Designing a nanobody against zebrafish Nectin 1b

An exposed phenylalanine, with a proline beside it, marks this site on the Ig-like V-type domain of Nectin 1b from Danio rerio. All structures and changes in binding described here are computed, not measured.

Target sequence: GDTVELKCLFINGKPPVKISQVTWQKLINGTKQNVAIANPALGVSVLTPFKDRVSFKHPAVRQRTPSSLEDTTIVFSSLRLSDEAAYICEYTTFPAGNRENMVNLT

Starting nanobody: QLQLVESGGGLVQAGGSMRLSCAASGSIITYGGGWHRQAPGKQRELVAAIDGDDTYYDDSVKGRFTISRDNTKNTVYLQMNSLKVEDTAVYYCARWVYTLRGSYRYWGQGTQVTVSS

Modelled complex:
Amino acid sequence: GDTVELKCLFINGKPPVKISQVTWQKLINGTKQNVAIANPALGVSVLTPFKDRVSFKHPAVRQRTPSSLEDTTIVFSSLRLSDEAAYICEYTTFPAGNRENMVNLT
Amino acid sequence: QLQLVESGGGLVQAGGSMRLSCAASGSIITYGGGWHRQAPGKQRELVAAIDGDDTYYDDSVKGRFTISRDNTKNTVYLQMNSLKVEDTAVYYCARWVYTLRGSYRYWGQGTQVTVSS
């Protein structure tokens, strides 16, 4: 039943880039499983089996504001041993490029 | 499933013009698109991209190339004017499809553009 935060902060440079989508993924035996997605044009989604246990920390992520994707930290509630894994926060940016941060949950 | 139909390309004299098209089939909600090119012995490089109202051009093509889109036809266009021999390359259409289940990137098969002096 514990809670934990997995932090994902995007530090923009000059000139700033546009964040088109943020995708949280769990790494399982070399395969990526999508956990949560935030997109200013489409909204947010938390995928099964995480839907009842994972949320974005900041409600602004759902508000579709220009800066809403700079902090897409997620919160796990009701932790399980099976949640222990590497997680990836992938930023899809424009014009082209992706950035990734990896966070271990132990 | 997204399928891409590329058209245009071929042989053109320096100073000439050519338009590349990249049509996507299927039902999609949101996408970005662009072209990369790869000349022999070189790495694939981004030439132009469009996503929403934002556009990008490599410095080597600014003022000569124009990227545009027609959302009713789900098609992205690259208008290439004032072509130079160094524009000779295989041009690959790239499309990004965004969904609340994931994002996907699709590549076309490539279109040869040859600019002769």

Numbering runs sequentially along each chain, and replacements are always in the nanobody. The starting design, which is the first lead, sets CDR2 against target Phe94 and Pro95, while CDR3 reaches across neighbouring strands.

1. Problem: What do Thr55Phe and Tyr56Ile do in CDR2? Solution: Computed binding goes down sharply. Tyr56 lies against target Phe94 and Pro95, whereas Thr55 only grazes Phe94. The variant cannot be placed reliably, perhaps because isoleucine lacks the broad face that suits those two rings.

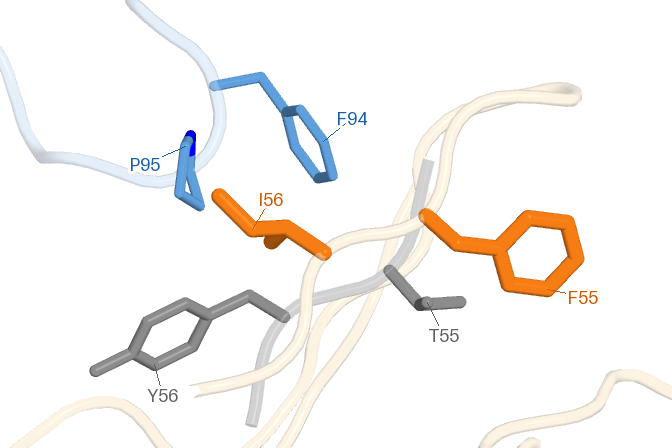
Tyr56Ile and Thr55Phe near Phe94 and Pro95, with old side chains gray, new ones orange and target residues blue. These views use one predicted model apiece and draw its polar contacts as dashes; some don't hold up in repeat predictions, and the text doesn't count them.

2. Problem: How do Asp51Thr, Tyr56Phe and Tyr98Gly fare? Solution: They send computed binding far down, leaving no dependable model of the complex. In the current lead, Asp51 hydrogen-bonds to target Ser20, and Tyr98 in CDR3 covers Ser20 and Gln21. Glycine has no side chain to supply that cover, though any of the three replacements could contribute.

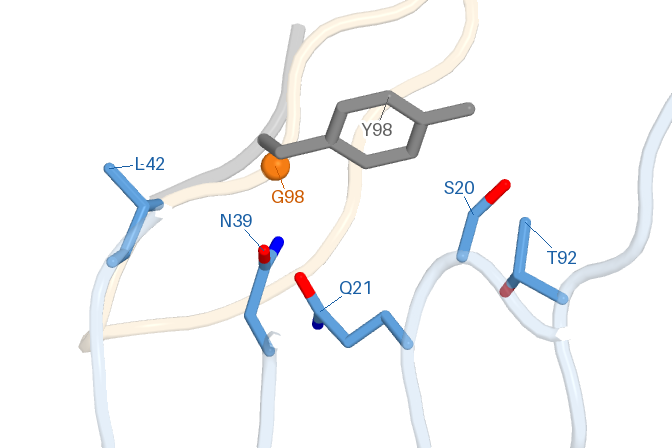
Tyr98Gly near target Ser20, Gln21 and Thr92.

3. Problem: What follows from Asp51Glu and Gly102Ser? Solution: Computed binding goes up greatly, making this the current lead. Glu51 keeps the contacts with target Ser20 and Phe94 and adds a salt bridge to Lys18, plausibly through its longer reach. In CDR3, Ser102 turns a faint contact with target Gln21 into a backbone hydrogen bond. Either gain may matter.

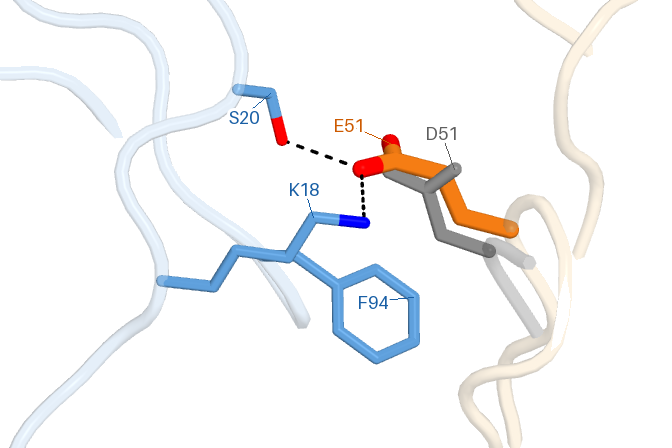
Asp51Glu with target Lys18, Ser20 and Phe94.

4. Problem: What does the added bulk of Ala49Val and Thr55Tyr bring? Solution: Computed binding holds about level, so the current lead stays. Val49 extends alanine's contact with target Phe94 to Pro95, while position 55 remains peripheral. The nanobody loses Glu51's salt bridge and Trp96's packing against target Phe94, which may cancel any benefit.

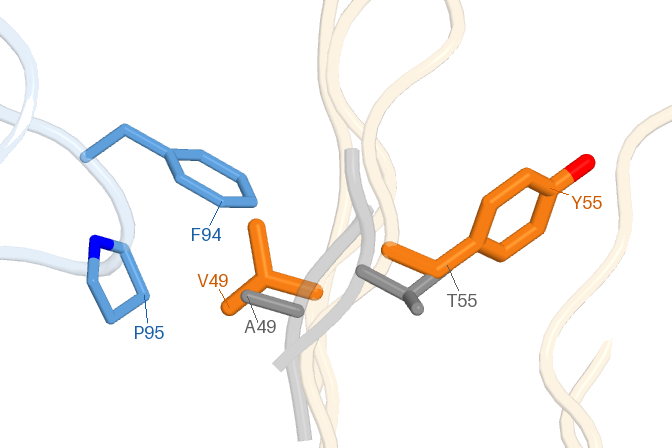
Ala49Val and Thr55Tyr beside target Phe94 and Pro95.

5. Problem: What happens with Glu51Leu, Thr55Leu and Ser102Tyr? Solution: Computed binding goes down steeply, and no trustworthy placement emerges. Leucine cannot reproduce Glu51's polar bonds to target Lys18 and Ser20, and tyrosine may be too large where Ser102 meets target Gln21.

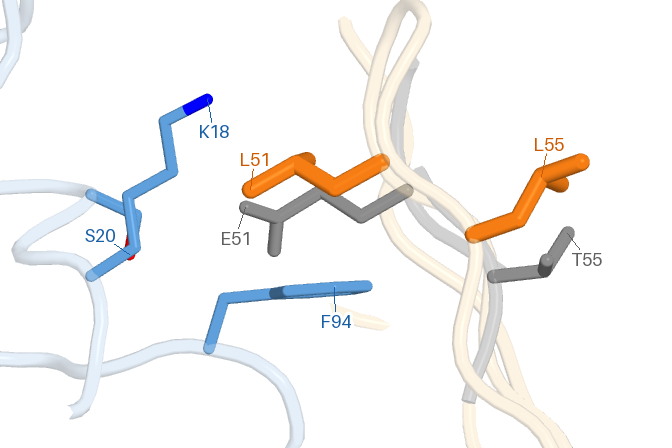
Glu51Leu and Thr55Leu near target Lys18, Ser20 and Phe94.

6. Problem: How does the design respond to Gly32Ser, Trp96Lys and Arg105Asp? Solution: Computed binding goes up, and all three join the current lead. Where Trp96 rests on target Phe94, the slimmer Lys96 rests on Thr92. Ser32 in CDR1 gains a faint contact with target Phe94, and position 105 has no steady partner before or after. These contacts do not clearly explain the gain.

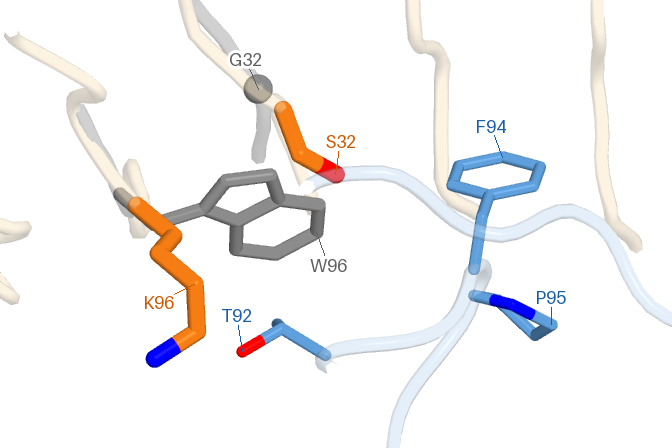
Trp96Lys and Gly32Ser near target Thr92, Phe94 and Pro95.

7. Problem: What do Thr55Val and Ser102Thr change? Solution: Computed binding is essentially unmoved, and neither is kept. Position 55 still skims target Phe94. Ser102 only brushes target Gln21, Asn34 and Ile37 in this lead's model, as does threonine, suggesting room for an extra methyl group.

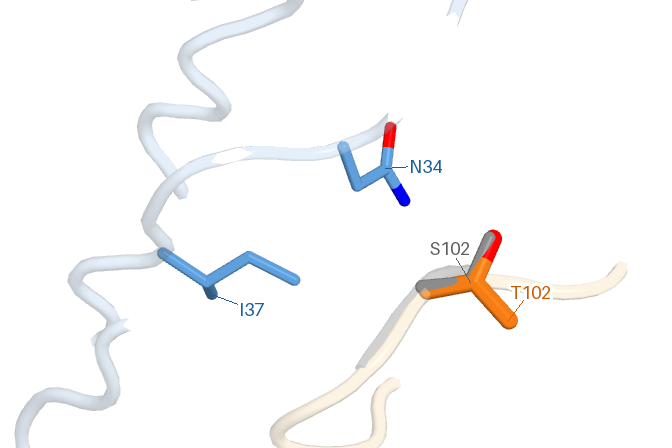
Ser102Thr beside target Asn34 and Ile37.

8. Problem: What comes of Asp54Ser, Tyr98His and Leu100Tyr? Solution: Computed binding goes far down, with the variant's position uncertain. Serine removes the charge that pairs Asp54 with target Lys18. Tyr98 covers target Ser20, Gln21 and Thr92, and Leu100 nestles against Leu42, Val44 and Ser45, so differently shaped side chains may disturb both patches.

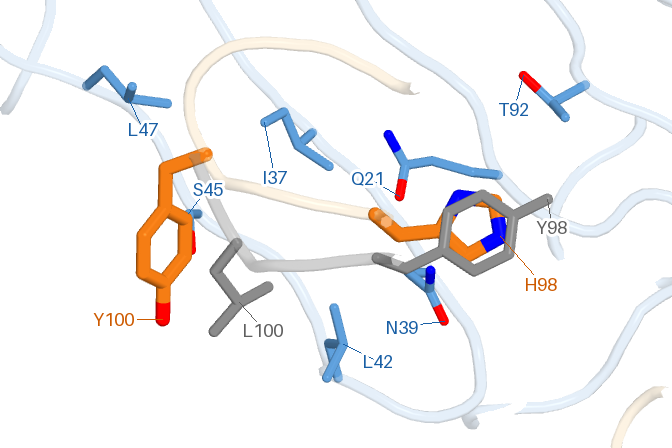
Leu100Tyr and Tyr98His near target Gln21, Leu42, Ser45 and Thr92.

9. Problem: What if Ser32Ala accompanies two reversions, Ser102Gly and Asp105Arg? Solution: Computed binding goes down markedly. Ala32 loses a faint contact with target Phe94, Gly102 keeps serine's light contacts, and Arg105 just reaches target Asn98. Such small shifts leave the drop unexplained.

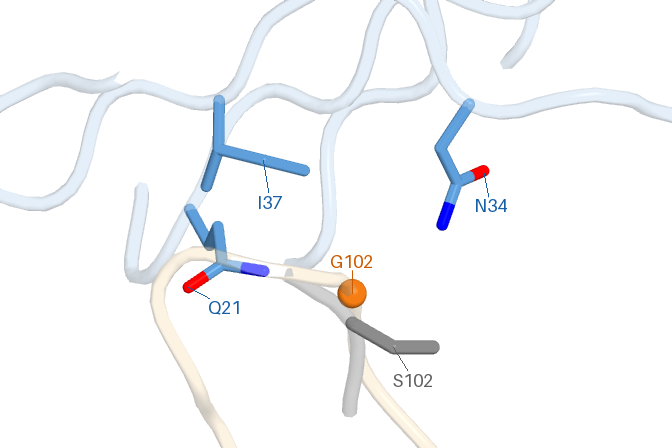
Ser102Gly with target Gln21, Asn34 and Ile37.

10. Problem: How do Tyr56Ile and Leu100Tyr behave together? Solution: The pair takes computed binding far down and yields no credible docking. Isoleucine removes the ring lying against target Phe94 and Pro95, while tyrosine puts one where leucine fits target Leu42 and Val44. These patches may need particular shapes as well as nonpolar surface.

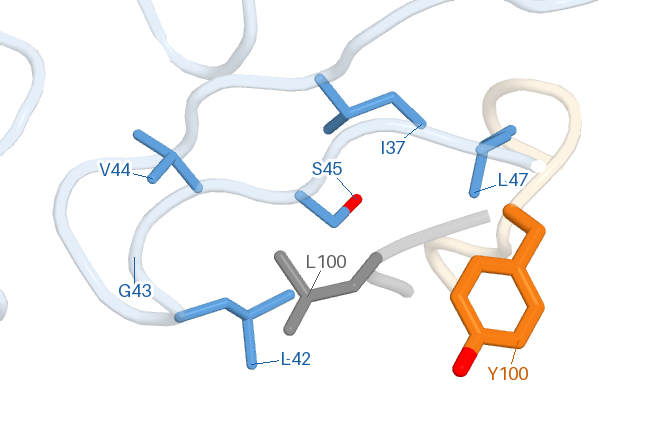
Leu100Tyr, laid onto the earlier design's pose, near target Leu42, Val44 and Ser45.

11. Problem: What is the effect of Asp54His and Thr99Tyr? Solution: Computed binding goes down a long way. His54 touches target Lys18 and Phe94 but lacks aspartate's salt bridge. Position 99 stays marginal, while its neighbour Leu100 loses contact with target Val44. The missing charge and altered CDR3 packing are both plausible causes.

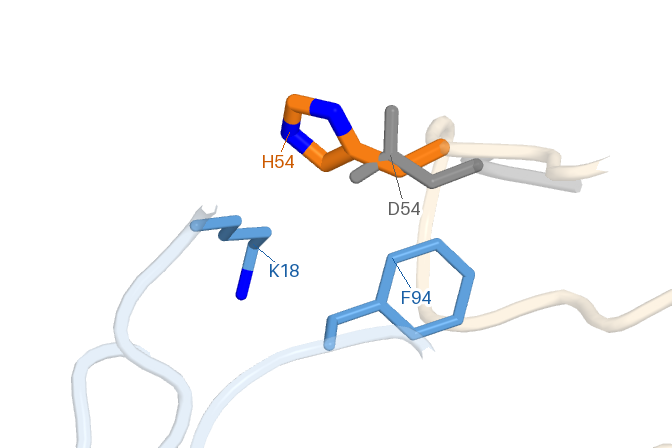
Asp54His beside target Lys18 and Phe94.

12. Problem: Where do Asp54Gly, Tyr56Phe and Leu100Asp take the design? Solution: Computed binding goes down heavily, and the complex cannot be modelled with confidence. Glycine gives up a salt bridge to target Lys18, and position 56 loses its hydroxyl. Asp100 would press a charge against target Leu42 and Val44, a likely cost on a nonpolar surface.

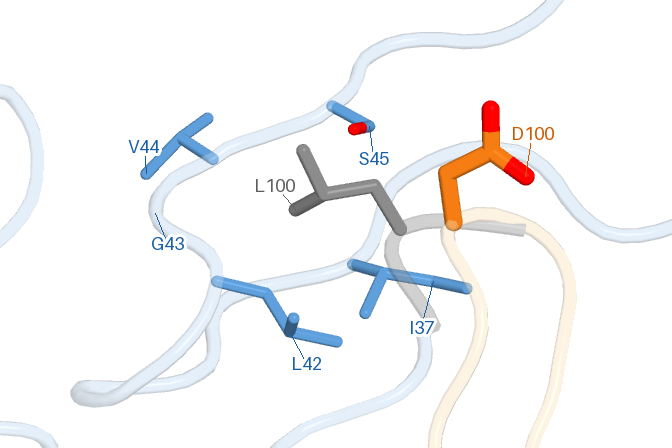
Leu100Asp near target Leu42, Val44 and Ser45.

13. Problem: What about Ile50Met, Tyr98Phe and Arg101Pro? Solution: Computed binding goes down by a wide margin. Positions 50 and 98 keep their contacts. Pro101 touches target Asn34 but loses arginine's backbone hydrogen bond there and its contact with Leu47. Leu100 shifts from target Val44 and Ser45 toward Ile37, losing another backbone bond. Proline, rigid and lacking an amide hydrogen, may reshape the loop.

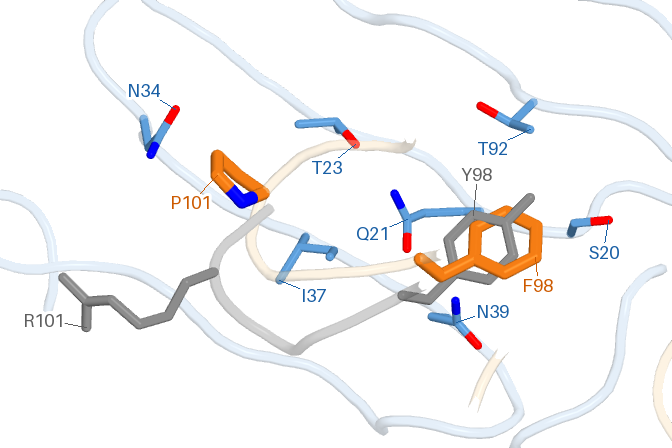
Tyr98Phe and Arg101Pro near target Ser20, Gln21, Asn34 and Thr92.

14. Problem: What results from Ile29Tyr and Thr55Lys? Solution: Computed binding goes up, and this design becomes the current lead. Position 29 in CDR1 has no steady target contact in either form, and Lys55, like threonine, merely grazes target Phe94. The contacts offer no explanation.

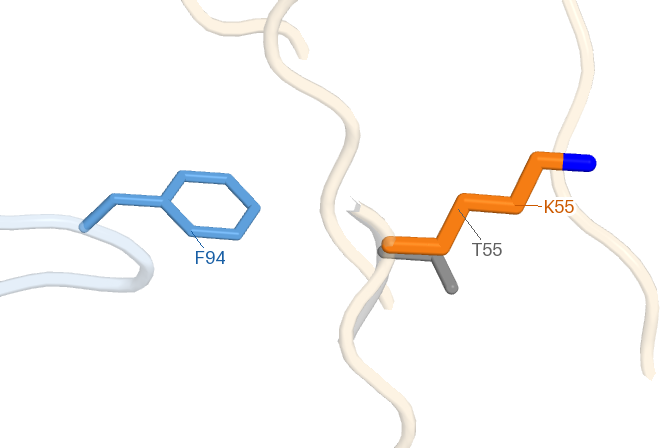
Thr55Lys beside target Phe94.

15. Problem: How do Ile50Thr and Glu51Phe compare with the current lead? Solution: They bring computed binding down. Phe51 lies against target Ser20 and Phe94 but forfeits glutamate's salt bridge and hydrogen bond, while position 50 remains peripheral. Tyr98 gains a hydrogen bond to target Ser20 and Asp54 adds packing against Lys18, perhaps softening the loss.

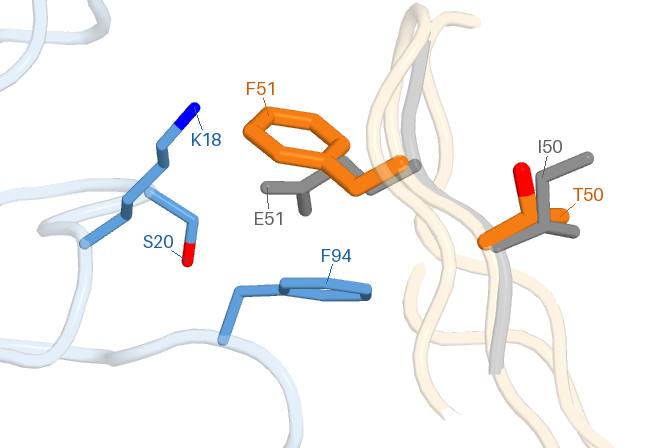
Glu51Phe and Ile50Thr with target Lys18, Ser20 and Phe94.

16. Problem: What do Tyr98Phe and Ser102Tyr do in CDR3? Solution: Computed binding goes down sharply. Phe98 keeps tyrosine's packing, but Tyr102 loses the backbone hydrogen bond that Ser102 makes to target Gln21 in the current lead. Bulk at 102 may displace the backbone, although the missing hydroxyl at 98 could also count.

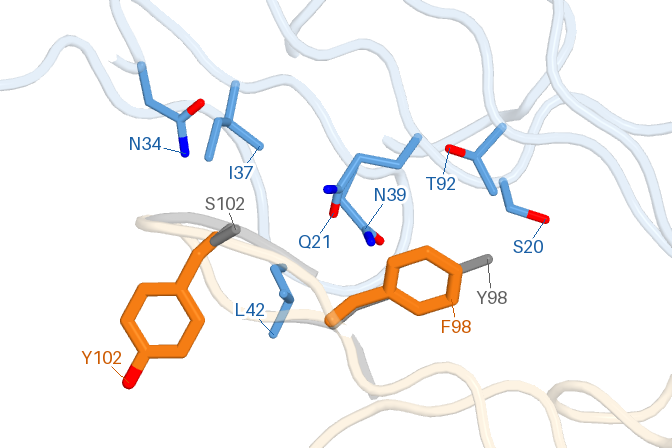
Tyr98Phe and Ser102Tyr near target Ser20, Gln21, Asn34 and Ile37.

17. Problem: What if those positions take Tyr98Glu and Ser102Asn? Solution: Computed binding goes far down. Glu98 still touches target Gln21 and gains a hydrogen bond to Asn39, but leaves Ser20 and Thr92. Asn102 loses the bond to target Gln21. Elsewhere, Thr30 parts from target Leu42 and Leu100 picks up Gly43. The new contacts apparently cannot make up for those lost.

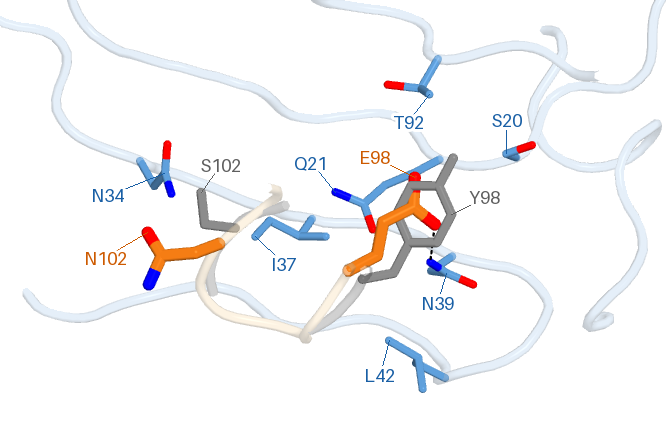
Tyr98Glu and Ser102Asn near target Ser20, Gln21, Asn39 and Thr92.

18. Problem: How do Thr30Ile, Glu51Thr and Asp54Gln fare? Solution: Computed binding goes down steeply, with no reliable arrangement of the two chains. Both acidic partners of target Lys18 become neutral, a likely cost, and isoleucine adds bulk where Thr30 meets target Leu42.

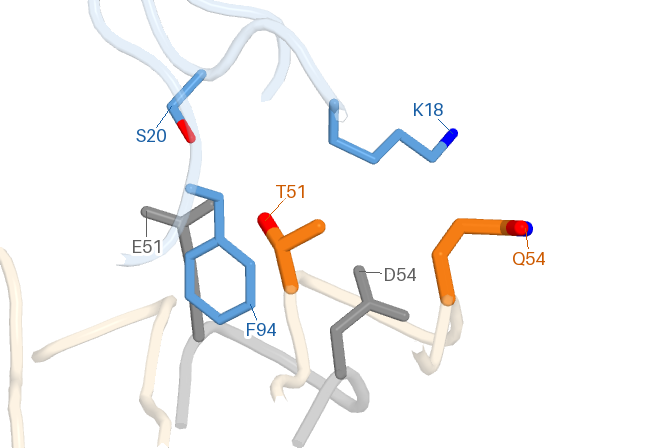
Glu51Thr and Asp54Gln near target Lys18, Ser20 and Phe94.

Design 14 is the overall best, with a confidently modelled interface and computed binding far above the start. It carries Ile29Tyr, Gly32Ser, Asp51Glu, Thr55Lys, Trp96Lys, Gly102Ser and Arg105Asp.

Final nanobody: QLQLVESGGGLVQAGGSMRLSCAASGSIYTYSGGWHRQAPGKQRELVAAIEGDDKYYDDSVKGRFTISRDNTKNTVYLQMNSLKVEDTAVYYCARKVYTLRSSYDYWGQGTQVTVSS

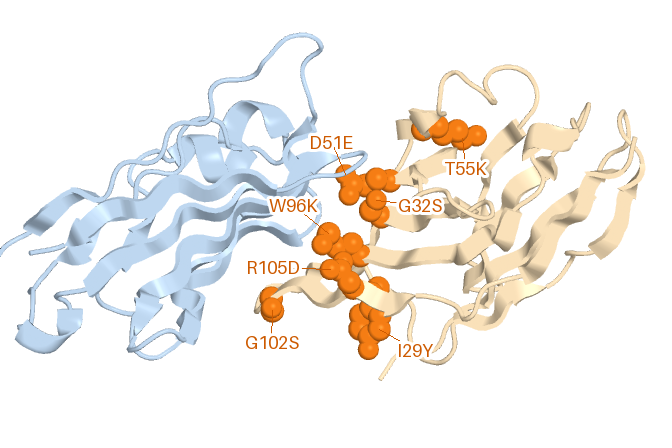
The final complex, with the target pale blue, the nanobody pale orange and side chains that differ from the start as orange spheres.

What does this target want? Replacements always come in groups here, so individual preferences are inferred. The predictions favor surrounding target Phe94 and Pro95 with nonpolar surface from Leu46, Ala49 and the ring of Tyr56, and meeting target Lys18 with two acids, Glu51 and Asp54.

In CDR3, they favor Lys96 against target Thr92, the aromatic Tyr98 over target Ser20 and Gln21, and the aliphatic Leu100 against target Leu42 and Val44. Nanobody positions 100, 101 and 102 add backbone hydrogen bonds to target Ser45, Asn34 and Gln21, respectively, with serine or threonine suiting 102. The predictions argue against neutralizing either acid, replacing Tyr56 or Tyr98, putting tyrosine or aspartate at 100 or proline at 101, and crowding position 102.